User: How can an antibody grip a site that mixes exposed hydrocarbon, charged side chains and open backbone groups? My target is a DUF493 domain-containing protein from Cytophagales.

Target: MKEKFNEAAFKERLEAQTSFPTLYPFKFIVPKKSLAELKALFPNRQLVFKDSSKGNYTSVSFQLMVPNSERILEVYRKAATVEGLIAL

Starting Fv: VH: EVQLQQSGPGLVKPSQTLSLTCAISGDSSSGDVQLWNWIRQSPSRGLEWLGRTNLRPYIRNDYAVSVKSRITINPDTSKNQFSLQLNSVTPEDTAVYYCARRAIKLDEDSFFFILDVWGQGTMVTVSS VL: QAVVTQPASVSGSPGQSITISCTGTSSDSGILDDISWYQQHPGKAPKLIIYEVSNRASGISYRFSGSKSGNTASLTISGLQAEDEANYYCSSYFFTPSFGGGTKVTVL

Reply: It must cover the greasy patches while giving buried polar groups hydrogen-bond partners. Every structure and binding outcome here comes from computation, with nothing measured. Numbering is sequential along each chain, not by an antibody scheme. Each variant is built on, and compared with, the best design so far, the incumbent.

User: Keep, cut or indifferent: heavy Tyr58Phe and Ser110Gly with light Tyr93Asn and Phe94Met?

Reply: Indifferent; predicted binding is about flat, so the starting design stays. Heavy Phe58 retains its ring packing but, lacking the hydroxyl, loses hydrogen bonds to target Glu7 and Arg77. Heavy Gly110 only grazes target Ser53, and the light positions lose backbone bonds to target Lys54 and Asn56. New packing elsewhere, against target Ile29 and Ile86, may compensate.

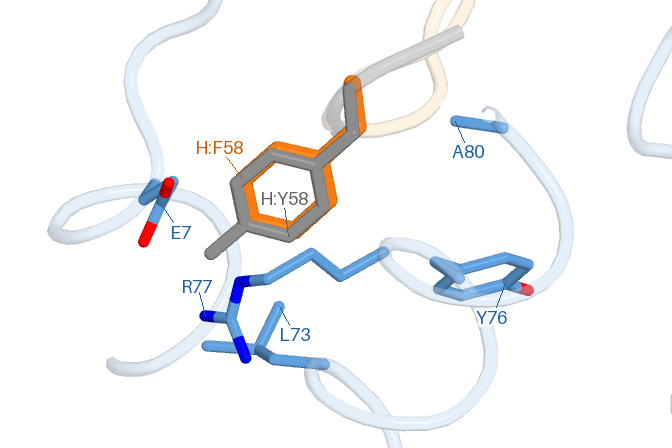
Heavy Tyr58Phe, old side chain gray and new orange, with target Glu7, Tyr76 and Arg77 in blue. These views use one predicted model apiece and draw its polar contacts as dashes; the discussion ignores those that don't recur across predictions.

User: Settle a debate with my colleague: do heavy Arg52Tyr, Leu55Met and Ser110Arg with light Tyr93Phe weaken or strengthen binding?

Reply: They weaken predicted binding. No reliable pose emerges. Heavy Ser110 sits against target Ser53, where a long, charged arginine may fit poorly, but its effect is not isolated.

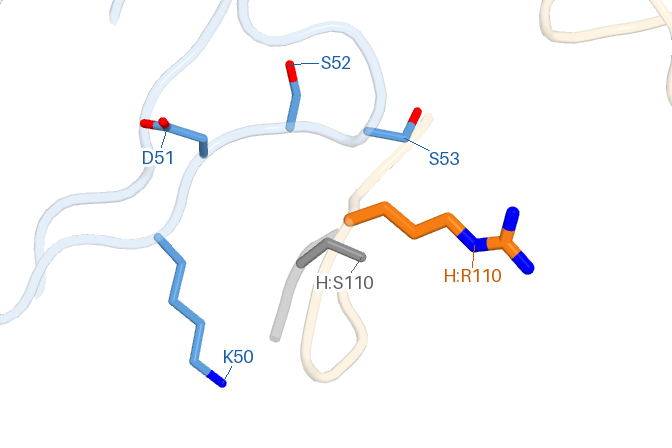
Heavy Ser110Arg with target Lys50 through Ser53.

User: What happens with heavy Tyr58Phe, Ile59Gln and Arg60Ile plus light Asp33Asn?

Reply: Predicted binding increases, making this the incumbent. The pose shifts. In heavy CDR-H2, Phe58 gives up tyrosine's hydrogen bonds and lies against target Glu7, Phe10, Leu73 and Tyr76, a largely hydrophobic helical patch. Heavy Gln59 leaves target Ala80, Leu85 and Ala87, while heavy Ile60 takes over covering Ala80. Light Asn33 bonds to the backbone of target Lys54, plausibly because an amide can donate a hydrogen bond where aspartate cannot. The gain belongs to the set.

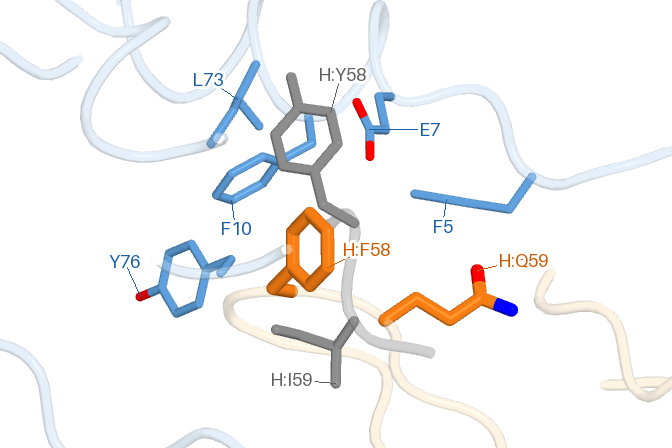
Heavy Tyr58Phe and Ile59Gln, the old binder laid onto the new pose, with target Phe5, Phe10, Leu73 and Tyr76.

User: Is light Asn33Thr an improvement or a regression?

Reply: A large predicted regression. The placement becomes uncertain. Threonine is shorter and branched, so it may not reach the target Lys54 backbone from CDR-L1 as asparagine does.

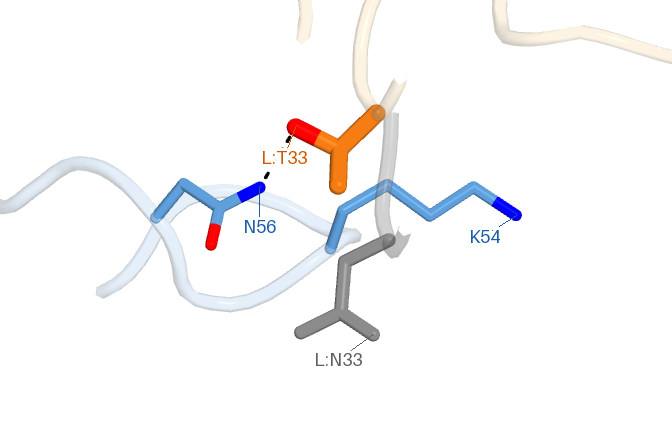
Light Asn33Thr with target Lys54 and Asn56.

User: Is binding better with heavy Phe58Asn and light Asp34Phe, Phe94Ser and Phe95Trp?

Reply: No, it is predicted to be far worse. Without a trustworthy pose, I can only infer why. Heavy Asn58 takes a ring away from the helical patch, and light Trp95 may crowd target Pro31, Lys33 and Glu83.

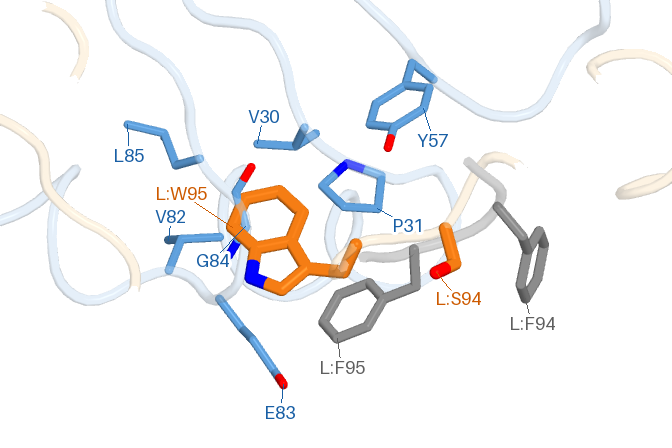
Light Phe95Trp and Phe94Ser, laid onto the earlier pose, with target Pro31, Tyr57 and Glu83.

User: Should heavy Asn54Thr, Pro57Phe and Phe112Leu with light Phe95Leu keep, gain or lose binding?

Reply: They are expected to lose binding. The complex is unresolved. In the incumbent, heavy Asn54 bonds to the target Ala87 backbone and heavy Pro57 rests on target Ala87 and Leu88. Shortening the first and removing the second's rigidity could unsettle CDR-H2.

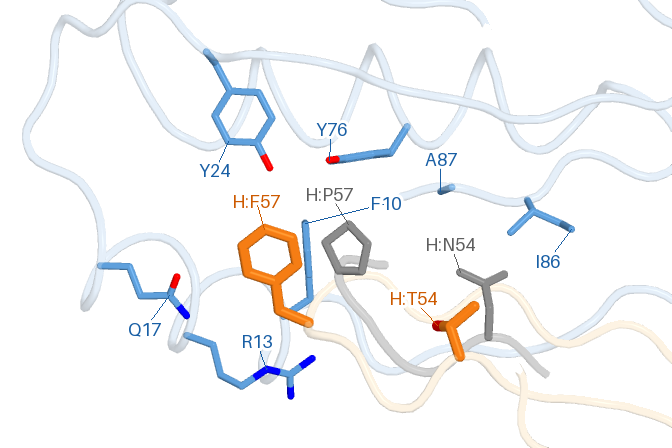
Heavy Pro57Phe and Asn54Thr with target Phe10, Tyr76, Ile86 and Ala87.

User: Your call on heavy Phe58Lys and Ser110Lys with light Tyr93Phe and Phe95Tyr?

Reply: Cut; computed binding worsens sharply. No dependable pose remains. Heavy Lys58 would bring charge to the hydrophobic patch, and heavy Lys110 removes a hydroxyl that bonds to the backbone of target Asp51 and Ser53. Either could hurt.

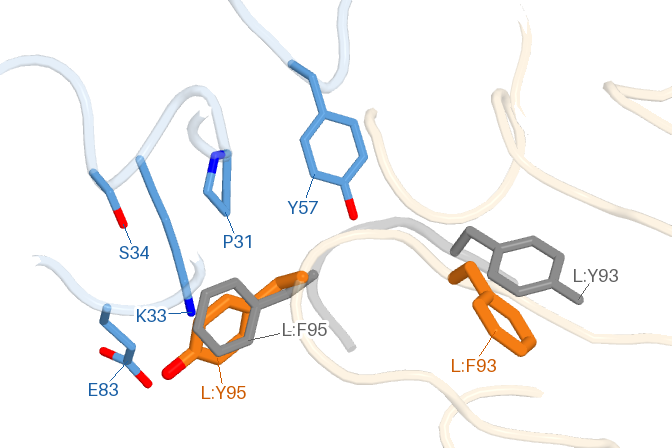
Light Phe95Tyr and Tyr93Phe, laid onto the earlier pose, with target Pro31, Lys33 and Tyr57.

User: My colleague asks how heavy Leu35Asn compares with the incumbent. Your opinion?

Reply: It is predicted to bind far more poorly. Heavy Leu35, in CDR-H1, presses against target Ile86. The variant cannot be placed reliably, but a similarly sized polar amide failing here suggests that hydrophobic contact matters.

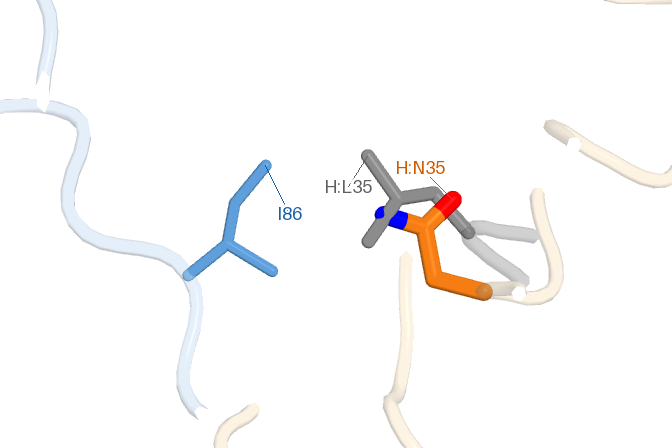
Heavy Leu35Asn with target Ile86.

User: What happens if I introduce heavy Ser110Tyr, Phe111Tyr, Phe112Trp and Phe113Tyr?

Reply: Modelled binding decreases steeply. In the incumbent's CDR-H3, heavy Phe111 nestles among target Ile29, Lys50 to Ser52 and Tyr57 to Ser59, while heavy Phe113 meets target Tyr57 and Ile86. Enlarging four consecutive residues may overfill this space, though the new geometry is uncertain.

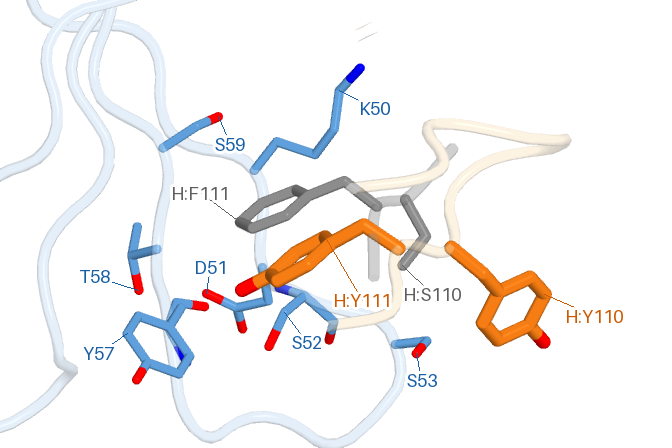
Heavy Phe111Tyr and Ser110Tyr, laid onto the earlier pose, with target Asp51, Ser53 and Tyr57.

User: Improvement or regression: heavy Phe111Met and Phe113Met with light Glu52Asp and Phe94Val?

Reply: A large computed regression. No clear pose forms. Flexible methionines may replace the flat rings poorly, and light Asp52 may be too short to keep glutamate's bond to target Ser53.

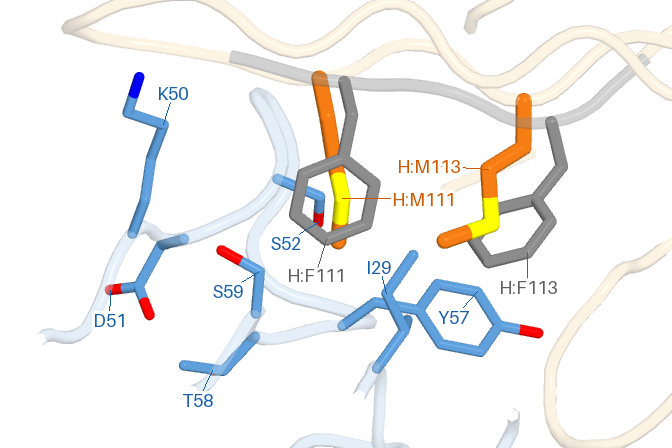
Heavy Phe111Met and Phe113Met with target Ile29, Tyr57 and Ser59.

User: Does it bind better with heavy Glu108Asp and Phe111Arg plus light Gly30Tyr and Phe94Asp?

Reply: No, far worse by prediction. The docking is doubtful. Heavy Arg111 would put charge in the ring's niche, and light Tyr30 may distort a glycine backbone that bonds to target Asn56.

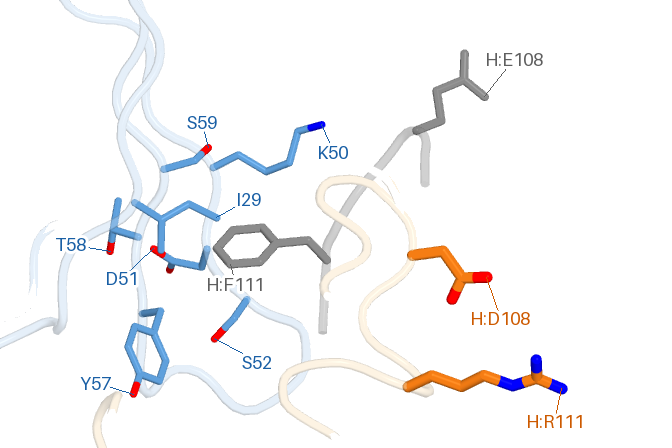
Heavy Phe111Arg and Glu108Asp, laid onto the earlier pose, with target Ile29, Lys50 and Tyr57.

User: Is binding kept, gained or lost with heavy Phe111Tyr, Phe112Ile and Phe113Trp plus light Asp34Glu?

Reply: A large loss is expected. Heavy 111 and 113 stay aromatic, yet no convincing complex results. Space around target Ile29 and Tyr57 may be tight, although the accompanying substitutions could also be responsible.

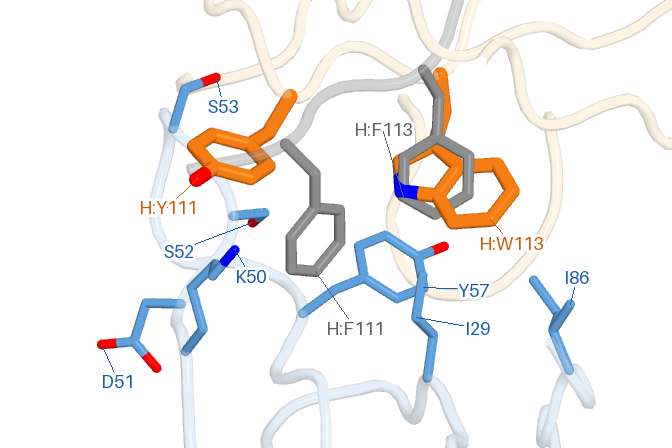
Heavy Phe111Tyr and Phe113Trp, laid onto the earlier pose, with target Ile29, Tyr57 and Ile86.

User: Keep, cut or indifferent on light Tyr93Arg?

Reply: Cut; predicted binding worsens. This CDR-L3 position loses its backbone bond to target Tyr57, and arginine finds no lasting partner. Light Phe94 and Phe95 gain packing, but heavy Pro57 and Ile104 lose theirs on target Ile86 to Leu88, suggesting a disturbance that spreads across the interface.

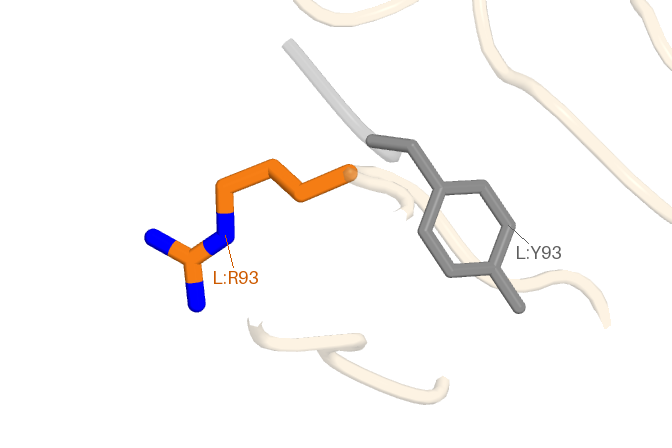
Close-up of light Tyr93Arg.

User: What should I tell my colleague about heavy Val33Asn, Arg102Glu, Ser110Gly and Phe113Ile?

Reply: That predicted binding is far poorer. The pose is unreliable. Heavy Val33 covers target Leu88 in the incumbent, so making it polar may hurt, as may losing the heavy Ser110 hydroxyl and Phe113 ring. Heavy Arg102 has no persistent target contact to lose.

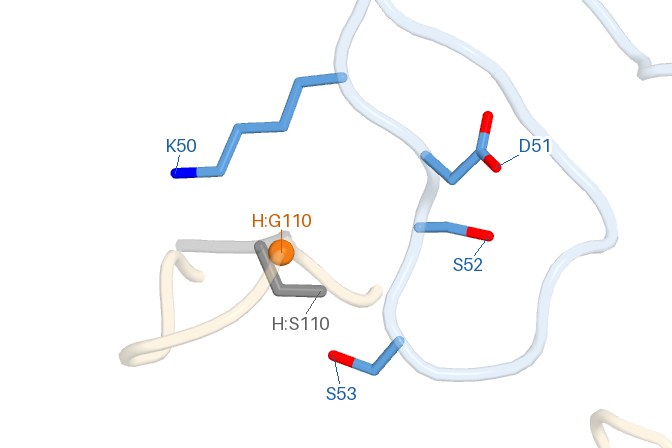
Heavy Ser110Gly with target Lys50 through Ser53.

User: What happens to binding with heavy Arg56Lys?

Reply: Predicted binding increases greatly, and this becomes the incumbent. Both side chains merely brush target Ala87, so local contacts do not explain it. Elsewhere, heavy Arg52 gains a bond to the target Leu85 backbone, and light Asn33 and Asp34 settle against target Asn56 and Lys54, respectively.

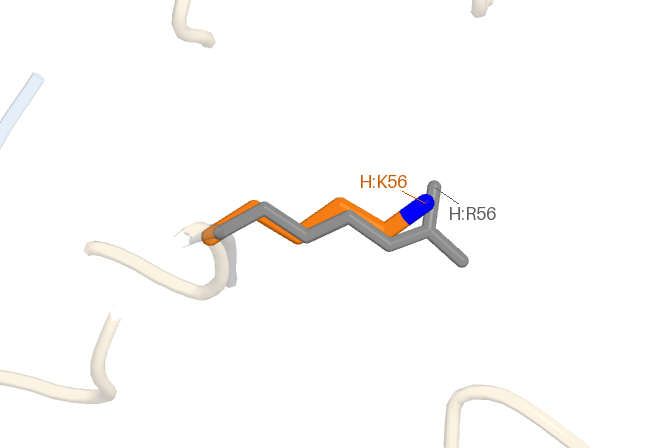
Close-up of heavy Arg56Lys.

User: Is heavy Asn54Lys with light Tyr93Asn, Phe95Tyr and Thr96Pro an improvement or a regression?

Reply: A predicted improvement, and the new incumbent. Heavy Lys54 preserves asparagine's contacts with target Ile86 and Ala87. Light Tyr95 keeps its packing, extends it to target Tyr57 and Gly84, and moves its backbone bond from target Tyr57 to Lys33. Light Asn93 largely releases target Asn56 and Tyr57, while light Pro96 skims target Lys33. Broader packing and a stiffer loop may help, but neither is isolated.

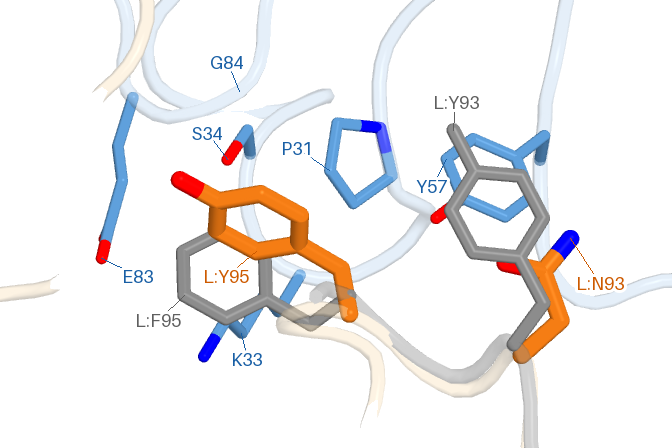
Light Phe95Tyr and Tyr93Asn with target Pro31, Lys33, Tyr57 and Gly84.

User: Which design is best overall, and what does this target want?

Reply: This incumbent, predicted to bind far better than the start. It carries heavy Asn54Lys, Arg56Lys, Tyr58Phe, Ile59Gln and Arg60Ile, with light Asp33Asn, Tyr93Asn, Phe95Tyr and Thr96Pro.

Final Fv: VH: EVQLQQSGPGLVKPSQTLSLTCAISGDSSSGDVQLWNWIRQSPSRGLEWLGRTKLKPFQINDYAVSVKSRITINPDTSKNQFSLQLNSVTPEDTAVYYCARRAIKLDEDSFFFILDVWGQGTMVTVSS VL: QAVVTQPASVSGSPGQSITISCTGTSSDSGILNDISWYQQHPGKAPKLIIYEVSNRASGISYRFSGSKSGNTASLTISGLQAEDEANYYCSSNFYPPSFGGGTKVTVL

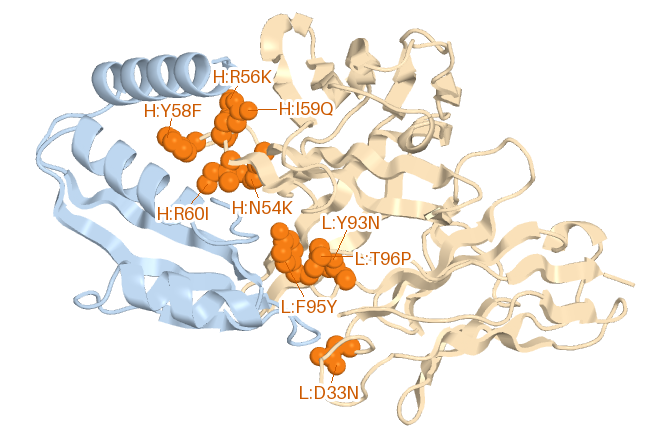
The final complex, target pale blue and binder pale orange, with side chains changed from the start as orange spheres.

The predictions favor hydrophobic cover in three places: heavy Pro57 and Phe58 on the target's helices, heavy Phe111 and Phe113 around target Tyr57, and heavy Val33 and Leu35 on target Leu88 and Ile86. Light Tyr95 adds a ring beside target Pro31. Around these, they favor side chains that bond to target backbone: heavy Arg52, Lys54 and Ser110, and light Asn33.

Single substitutions give the firmest guidance: prefer lysine to arginine at heavy 56, and avoid asparagine at heavy 35, threonine at light 33 and arginine at light 93. Grouped substitutions argue more tentatively against replacing the heavy 58 ring with a polar side chain, adding bulk at heavy 110, or changing the phenylalanines at heavy 111 and 113.